Client: The target is primosomal replication protein N from Pseudomonadota, and the binder is a nanobody.
Target sequence: MSRRTLGTNLLVIDGEVVQIETLRYTPAGIPLLSFVLRHLSEQVEAGMQRRVECDVNAMVMGPLAEKSQSIKVGEFVKASGFLAKRSLKSTQLVMHINTLDAI
Starting design: QVQLVETGGGLVQAGGSLRLSCAASGNTDFLLMMGWFRQAPGKQRELVAAIYINGIIDYADSVKGRFTISRDNTKGSVYLQMNSLKPEDTAVYYCAAILWDDEGELVEYWGRGTQVTVSS
All effects discussed here are predictions: the structures are computed and judged at the interface where the two proteins meet, and nothing is measured.

Client: The starting design is the first reference, and residues are numbered sequentially along each chain. The first candidate carries F30->Y, in CDR1 of the binder. How does it compare?

Consultant: It is level with the reference, with no predicted gain or loss worth naming, so the reference stays. F30 lies against the target's K85, S87 and L88, and Y30 touches the same three. Binder N54 also picks up a contact with target N98. The likely reading is that the aromatic ring matters here and the added hydroxyl changes little.

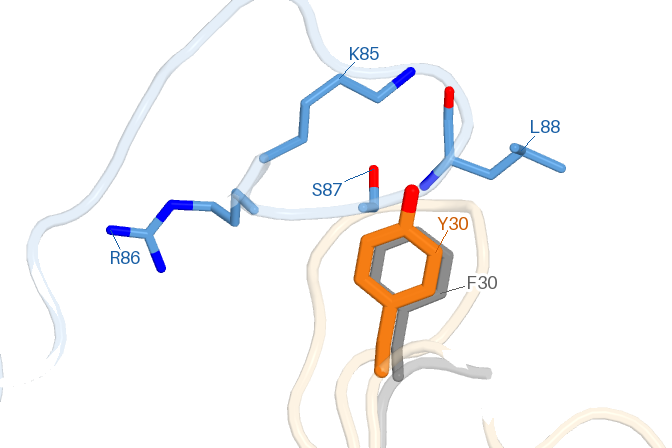
Binder mutation F30->Y beside target residues K85, R86, S87 and L88, with the old side chain in gray, the new one in orange and the target in blue. Only one of the repeated predictions is pictured each time, with dashes for its possible hydrogen bonds; a bond that most other predictions lack is treated as absent in the text.

Client: The next candidate has two mutations in CDR3, W100->F + D102->E. What happens?

Consultant: This one is predicted to bind better, and it becomes the reference. Yet the contacts at these positions look unchanged: F100 still rests on the target's M59, as W100 does, and the backbone of residue 102 still hydrogen-bonds to S87. The contacts therefore don't explain the gain, and the two mutations can't be credited separately. Both are conservative, one keeping an aromatic ring and the other an acid.

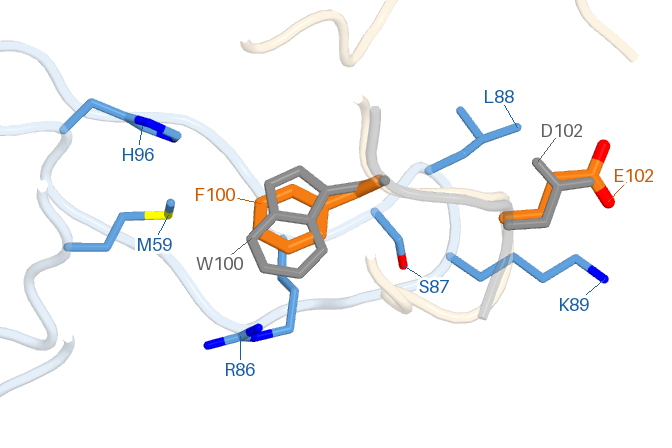
Binder mutations W100->F and D102->E near target residues M59, R86, S87, L88, K89 and H96.

Client: Now L32->K + N54->D, one mutation in CDR1 and one in CDR2.

Consultant: A large predicted loss, so the reference is kept. In the reference, L32 sits against target M61, and the side chain of N54 hydrogen-bonds to the backbone of I97. In the candidate, neither K32 nor D54 is placed reliably, which leaves no new contacts to read. A charged lysine is probably a poor match for the nonpolar side of a methionine, but the share of each mutation is unknown.

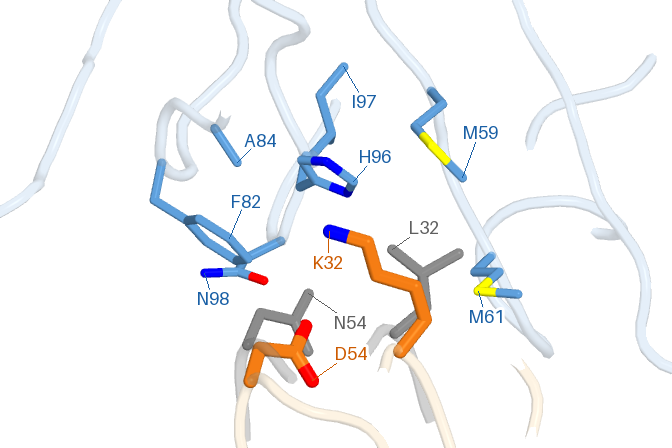
Binder mutations L32->K and N54->D near target residues M59, M61, F82, A84, H96, I97 and N98.

Client: What about F30->H + L32->F, both in CDR1?

Consultant: Far worse binding is predicted, and the reference doesn't change. F30 starts out against K85, S87 and L88 of the target, and L32 against M61. The model gives no trustworthy position for H30 or F32. Histidine is more polar than phenylalanine and F32 is bulkier than leucine; either could contribute, and the pair doesn't show which.

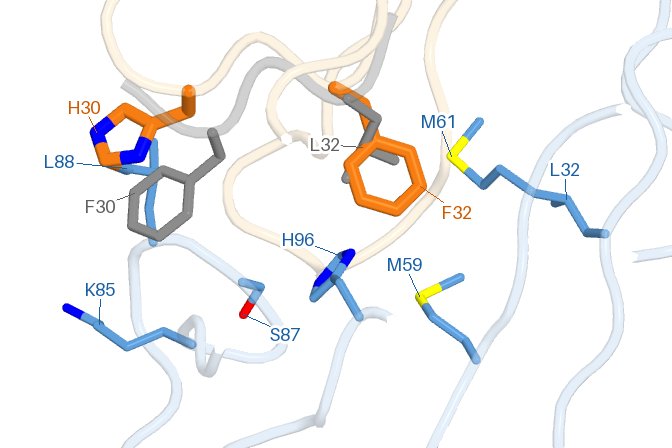
Binder mutations F30->H and L32->F near target residues L32, M59, M61, K85, S87, L88 and H96.

Client: The next candidate changes one CDR2 residue, I56->Q. Does that alter anything?

Consultant: Yes, it is predicted to bind better and is carried forward as the reference. I56 does little in the old interface beyond a marginal approach to target N98. The side chain of Q56 hydrogen-bonds to the backbone of both M61 and L64, and also touches L64. The gain plausibly comes from polarity: glutamine can form hydrogen bonds that isoleucine can't.

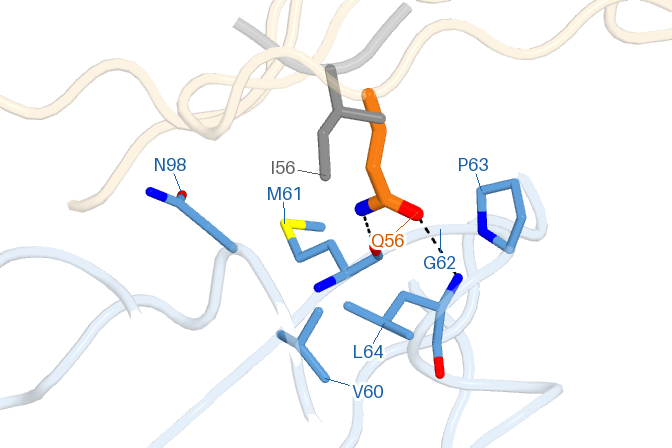
Binder mutation I56->Q near target residues V60, M61, G62, P63, L64 and N98.

Client: Next come two neighbors in CDR2, I53->V + N54->K.

Consultant: The candidate is predicted to bind far worse, so the reference holds. Before the change, I53 lies on target F82, while N54 hydrogen-bonds to the backbone of I97 and touches N98. Afterward, neither V53 nor K54 has a dependable position. Lysine's charge and length may not suit this spot, but this pair alone doesn't separate it from I53->V.

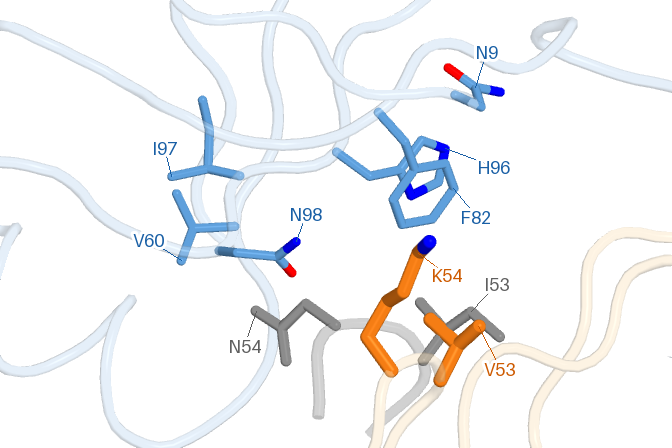
Binder mutations I53->V and N54->K near target residues N9, V60, F82, H96, I97 and N98.

Client: Then take I53->V by itself, with N54 left in place.

Consultant: There is essentially no predicted change, and the reference remains. V53 keeps the contact with target F82, though binder E103 loses its touch on K89. Valine, also nonpolar, seems an adequate substitute for isoleucine. This also sheds light on the previous candidate: its large loss points to N54->K, either alone or in combination with V53.

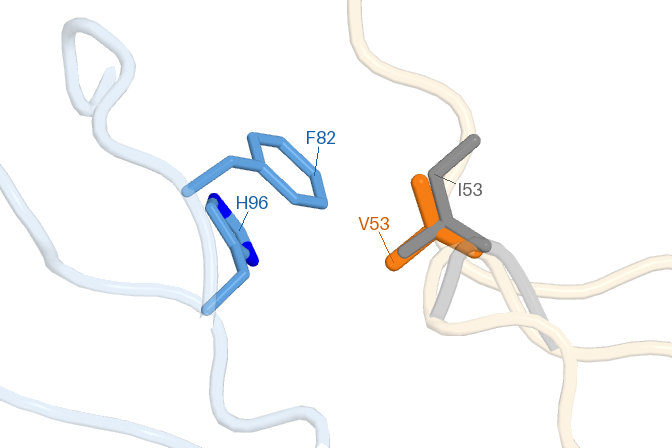
Binder mutation I53->V near target residues F82 and H96.

Client: In CDR3, G104->L puts a side chain where glycine has none. What is the effect?

Consultant: A predicted loss, so it isn't adopted. G104 only skirts the target's R86 and S87, whereas L104 lies against R86. Other contacts appear too: binder I53 reaches H96, and the side chain of E102 touches K89 and hydrogen-bonds to its backbone. In exchange, N54 loses N98, and E103 loses its salt bridge and contact with K89. The added bulk probably disturbs its neighbors, and the new contacts don't make up for it.

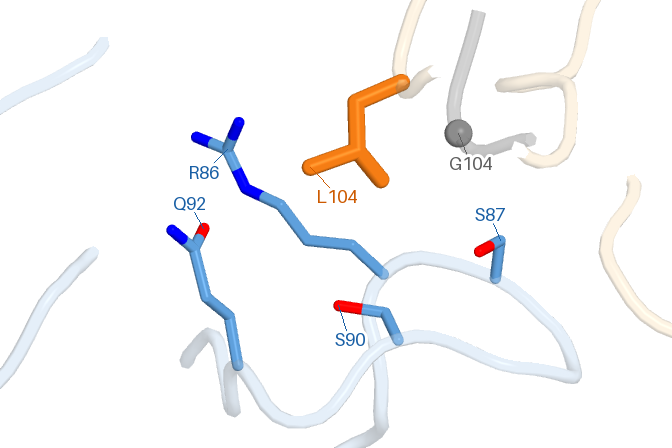
Binder mutation G104->L near target residues R86, S87, S90 and Q92.

Client: Back to CDR1, with F30->I on its own.

Consultant: I30 is predicted to bind worse than F30, and the reference stays. It keeps target S87 and L88 but gives up K85, and binder E103 loses its contact with K89. Isoleucine is nonpolar but has no aromatic ring, which may be what this position misses.

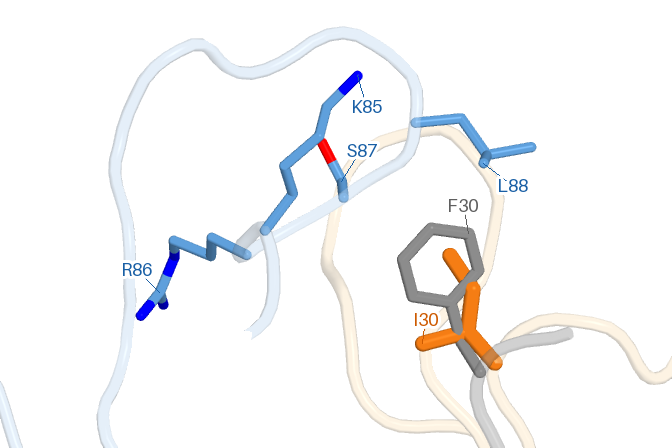
Binder mutation F30->I near target residues K85, R86, S87 and L88.

Client: And N54->M, a single mutation in CDR2?

Consultant: Here the predicted loss is large, and the reference is unchanged. M54 gains a contact with target F82 and keeps N98, but the hydrogen bond from N54 to the backbone of I97 disappears. Binder Q56 also loses its hydrogen bonds to the backbones of M61 and L64, along with its contact with L64. Polar interactions vanish and none replace them, which is the likeliest cost.

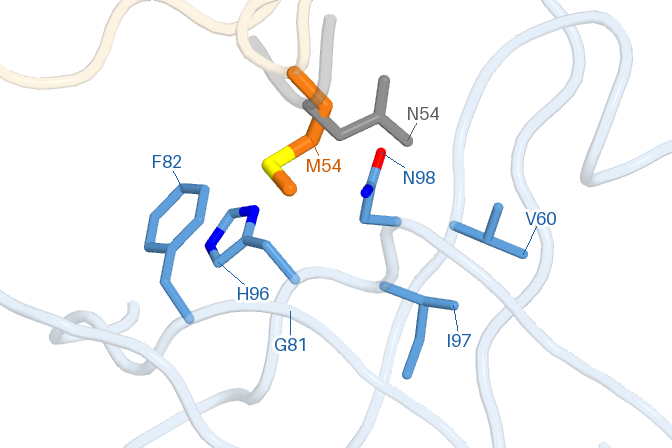
Binder mutation N54->M near target residues V60, G81, F82, H96, I97 and N98.

Client: Next is E108->D, in CDR3. The charge is the same and the side chain is shorter.

Consultant: Much weaker binding is predicted, so E108 stays. Its side chain hydrogen-bonds to target T26 and to the backbone of A28, and it touches P27 and A28. D108 retains only P27. Elsewhere, binder L106 gains target L32, while F37 loses I30 and E103 loses K89. Since the charge is unchanged, the shorter reach is the probable problem.

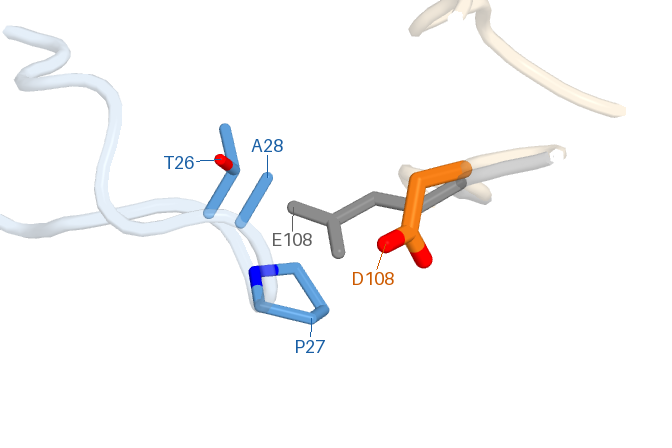
Binder mutation E108->D near target residues T26, P27 and A28.

Client: What if the same residue becomes nonpolar, E108->L?

Consultant: That also brings a large predicted loss, and the reference is retained. The model can't place L108 with confidence, so none of the glutamate's contacts with T26, P27 and A28 can be counted on. Leucine can't make the glutamate's side-chain hydrogen bonds, but without a reliable position the cause remains open.

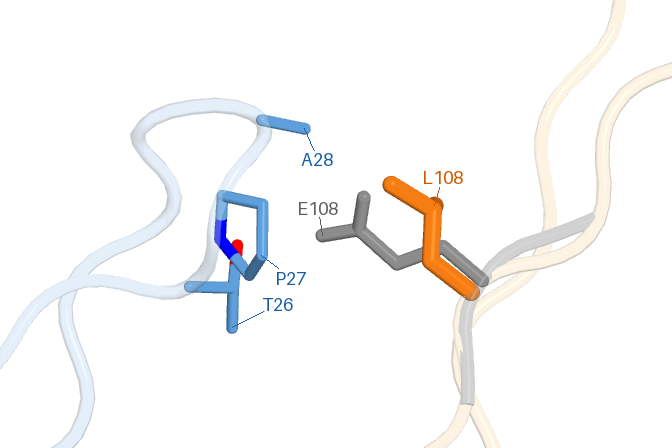
Binder mutation E108->L near target residues T26, P27 and A28.

Client: Now a pair, N54->V in CDR2 + L106->V in CDR3.

Consultant: The pair is predicted to bind better and becomes the new reference. V54 gives up the hydrogen bond to the backbone of I97 but touches F82, H96, I97 and N98. V106 rests on target L32, which L106 hardly meets. Binder Q56 moves its hydrogen bonds from the backbones of M61 and L64 to the backbone and side chain of N98, and loses its contact with L64. A compact nonpolar side chain may suit the area around F82 and I97, though neither mutation is tested alone.

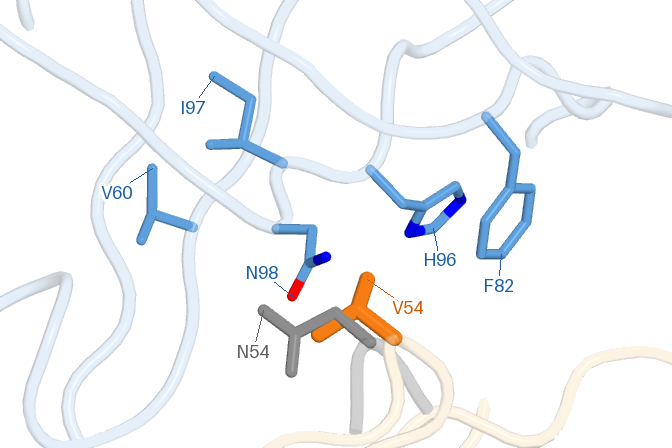
Binder mutation N54->V near target residues V60, F82, H96, I97 and N98.

Client: With that reference, F30->D puts an acid close to the target's K85 and R86.

Consultant: It is predicted to bind worse, so F30 is kept. In this reference F30 touches K85, R86, S87 and L88; D30 has only a faint contact with L88. Binder Q56 regains L64 but loses its hydrogen bond to the side chain of N98, L32 loses M59, and F100 loses R86. Placing a negative charge near two positive residues apparently doesn't compensate for the missing ring.

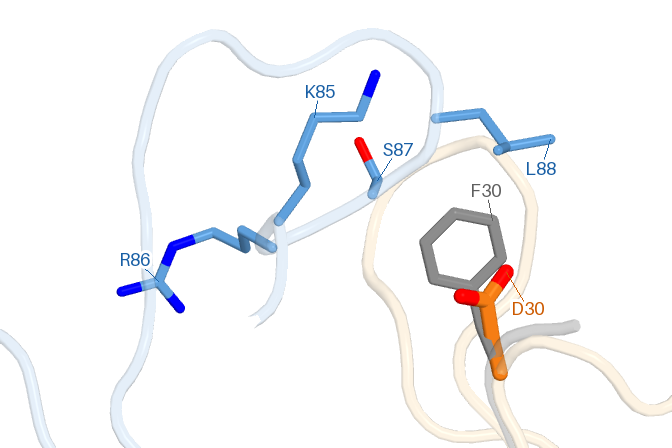
Binder mutation F30->D near target residues K85, R86, S87 and L88.

Client: The next candidate joins F30->V in CDR1 + D58->T in CDR2.

Consultant: Predicted binding falls a long way, and the reference stands. V30 holds on to L88 alone out of the four target residues F30 touches. T58 still meets P63, as D58 does. Binder F37 loses I30, and the backbone of G104 loses its hydrogen bond to R86. Valine is smaller than phenylalanine and lacks its ring, a plausible part of the loss, but D58->T can't be cleared.

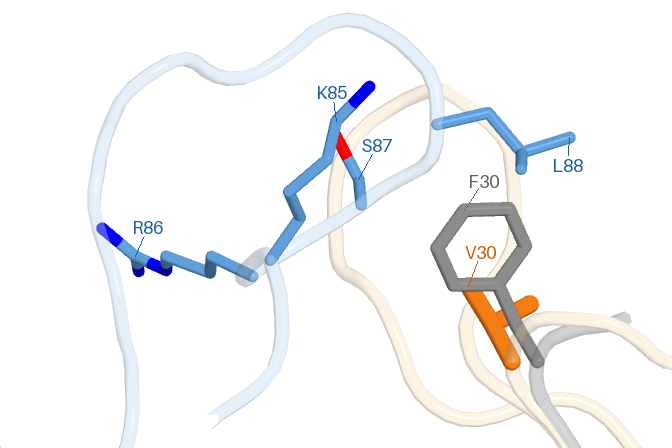
Binder mutation F30->V near target residues K85, R86, S87 and L88.

Client: How about Y52->W, one aromatic residue for another in CDR2?

Consultant: A large loss is predicted, and Y52 remains in the reference. It touches four target residues: I30, M61, G62 and P63. W52 has no reliably modelled position. Tryptophan is bulkier, so size may be the difficulty; being aromatic is evidently not enough here.

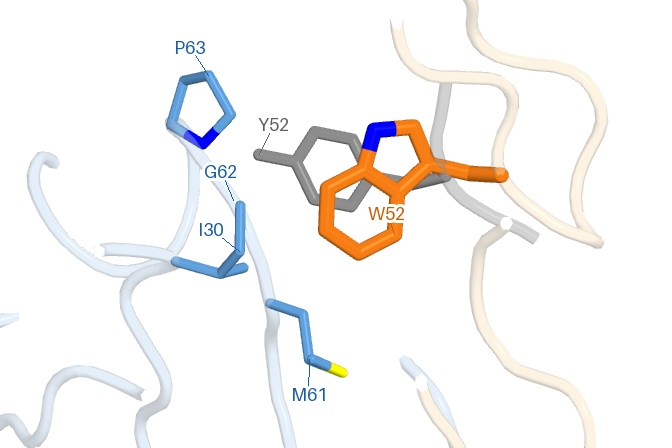
Binder mutation Y52->W near target residues I30, M61, G62 and P63.

Client: Two CDR3 acids change together in the next one, E103->Q + E108->V.

Consultant: The prediction puts it on a par with the reference, which therefore stays. Q103 has no salt bridge with target K89 and only grazes S87 and K89. V108 drops the hydrogen bonds to T26 and A28 but still touches P27 and A28. Binder V106 gains T26, while Q56 loses its hydrogen bond to the side chain of N98. Keeping the nonpolar contacts at 108 may offset the lost polar ones, though the pair doesn't isolate either mutation.

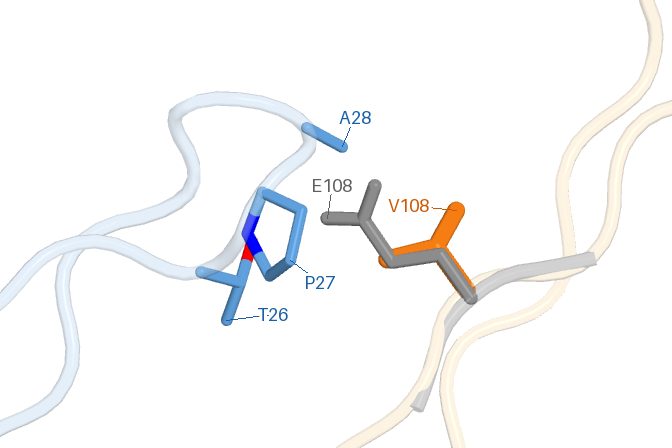
Binder mutation E108->V near target residues T26, P27 and A28.

Client: And F30->Y + V54->N, which restores the original asparagine at 54?

Consultant: This candidate is predicted to bind worse, and the reference is unchanged. Y30 keeps K85, S87 and L88 but not R86. N54 hydrogen-bonds to the backbone of I97 again, at the cost of V54's contacts with F82, H96, I97 and N98. Binder Q56 also loses its hydrogen bond to the side chain of N98. F30->Y alone is neutral in the starting design, so suspicion falls on losing the nonpolar valine, without proof.

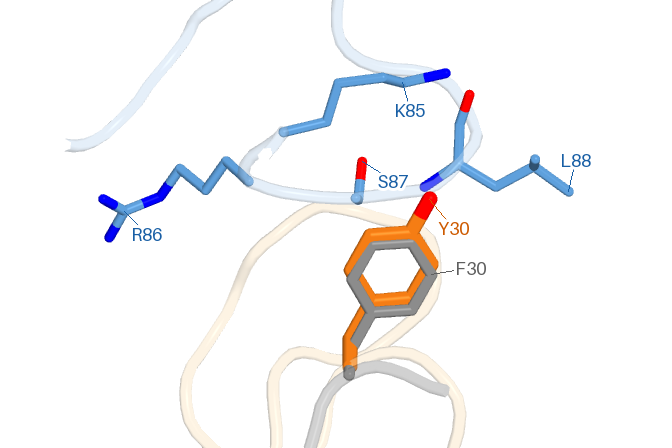
Binder mutation F30->Y near target residues K85, R86, S87 and L88.

Client: Which design is best overall, then?

Consultant: The reference set by N54->V + L106->V. It also carries W100->F, D102->E and I56->Q, and is predicted to bind far better than the starting design.
Final design: QVQLVETGGGLVQAGGSLRLSCAASGNTDFLLMMGWFRQAPGKQRELVAAIYIVGQIDYADSVKGRFTISRDNTKGSVYLQMNSLKPEDTAVYYCAAILFDEEGEVVEYWGRGTQVTVSS

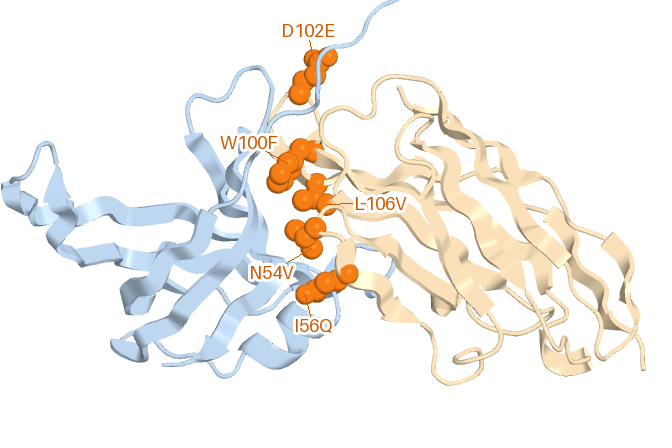
The whole final complex, with the target in pale blue, the binder in pale orange and the side chains that differ from the start as orange spheres.

Client: What does this target want from a binder?

Consultant: At position 30, the predictions favor an aromatic side chain facing K85 to L88. Phenylalanine serves well and tyrosine matches it in the starting design, while isoleucine and aspartate each cost binding. Position 54 lies by F82, H96, I97 and N98. Valine looks best there, though it arrives with L106->V; methionine is poor, and lysine and aspartate appear only in candidates that lose heavily.

Position 56 favors glutamine, whose side chain can hydrogen-bond with the target. Position 52 favors tyrosine over tryptophan, and position 53 accepts isoleucine or valine against F82. Leucine at 32 meets M59 and M61; lysine and phenylalanine there occur only in failing pairs, so the case against them is suggestive.

In CDR3, phenylalanine at 100 and glutamate at 102 are favored as a pair, and glycine at 104 is preferable to leucine. Position 108 should keep its contacts with both P27 and A28. Glutamate does so, aspartate and leucine are to be avoided, and valine is tolerated only as seen alongside E103->Q.

M33, F37, L47, I98 and W110 supply further nonpolar contacts around T26, A28, I30 and M61. None of them is varied, so keeping them is the cautious choice, not a tested rule.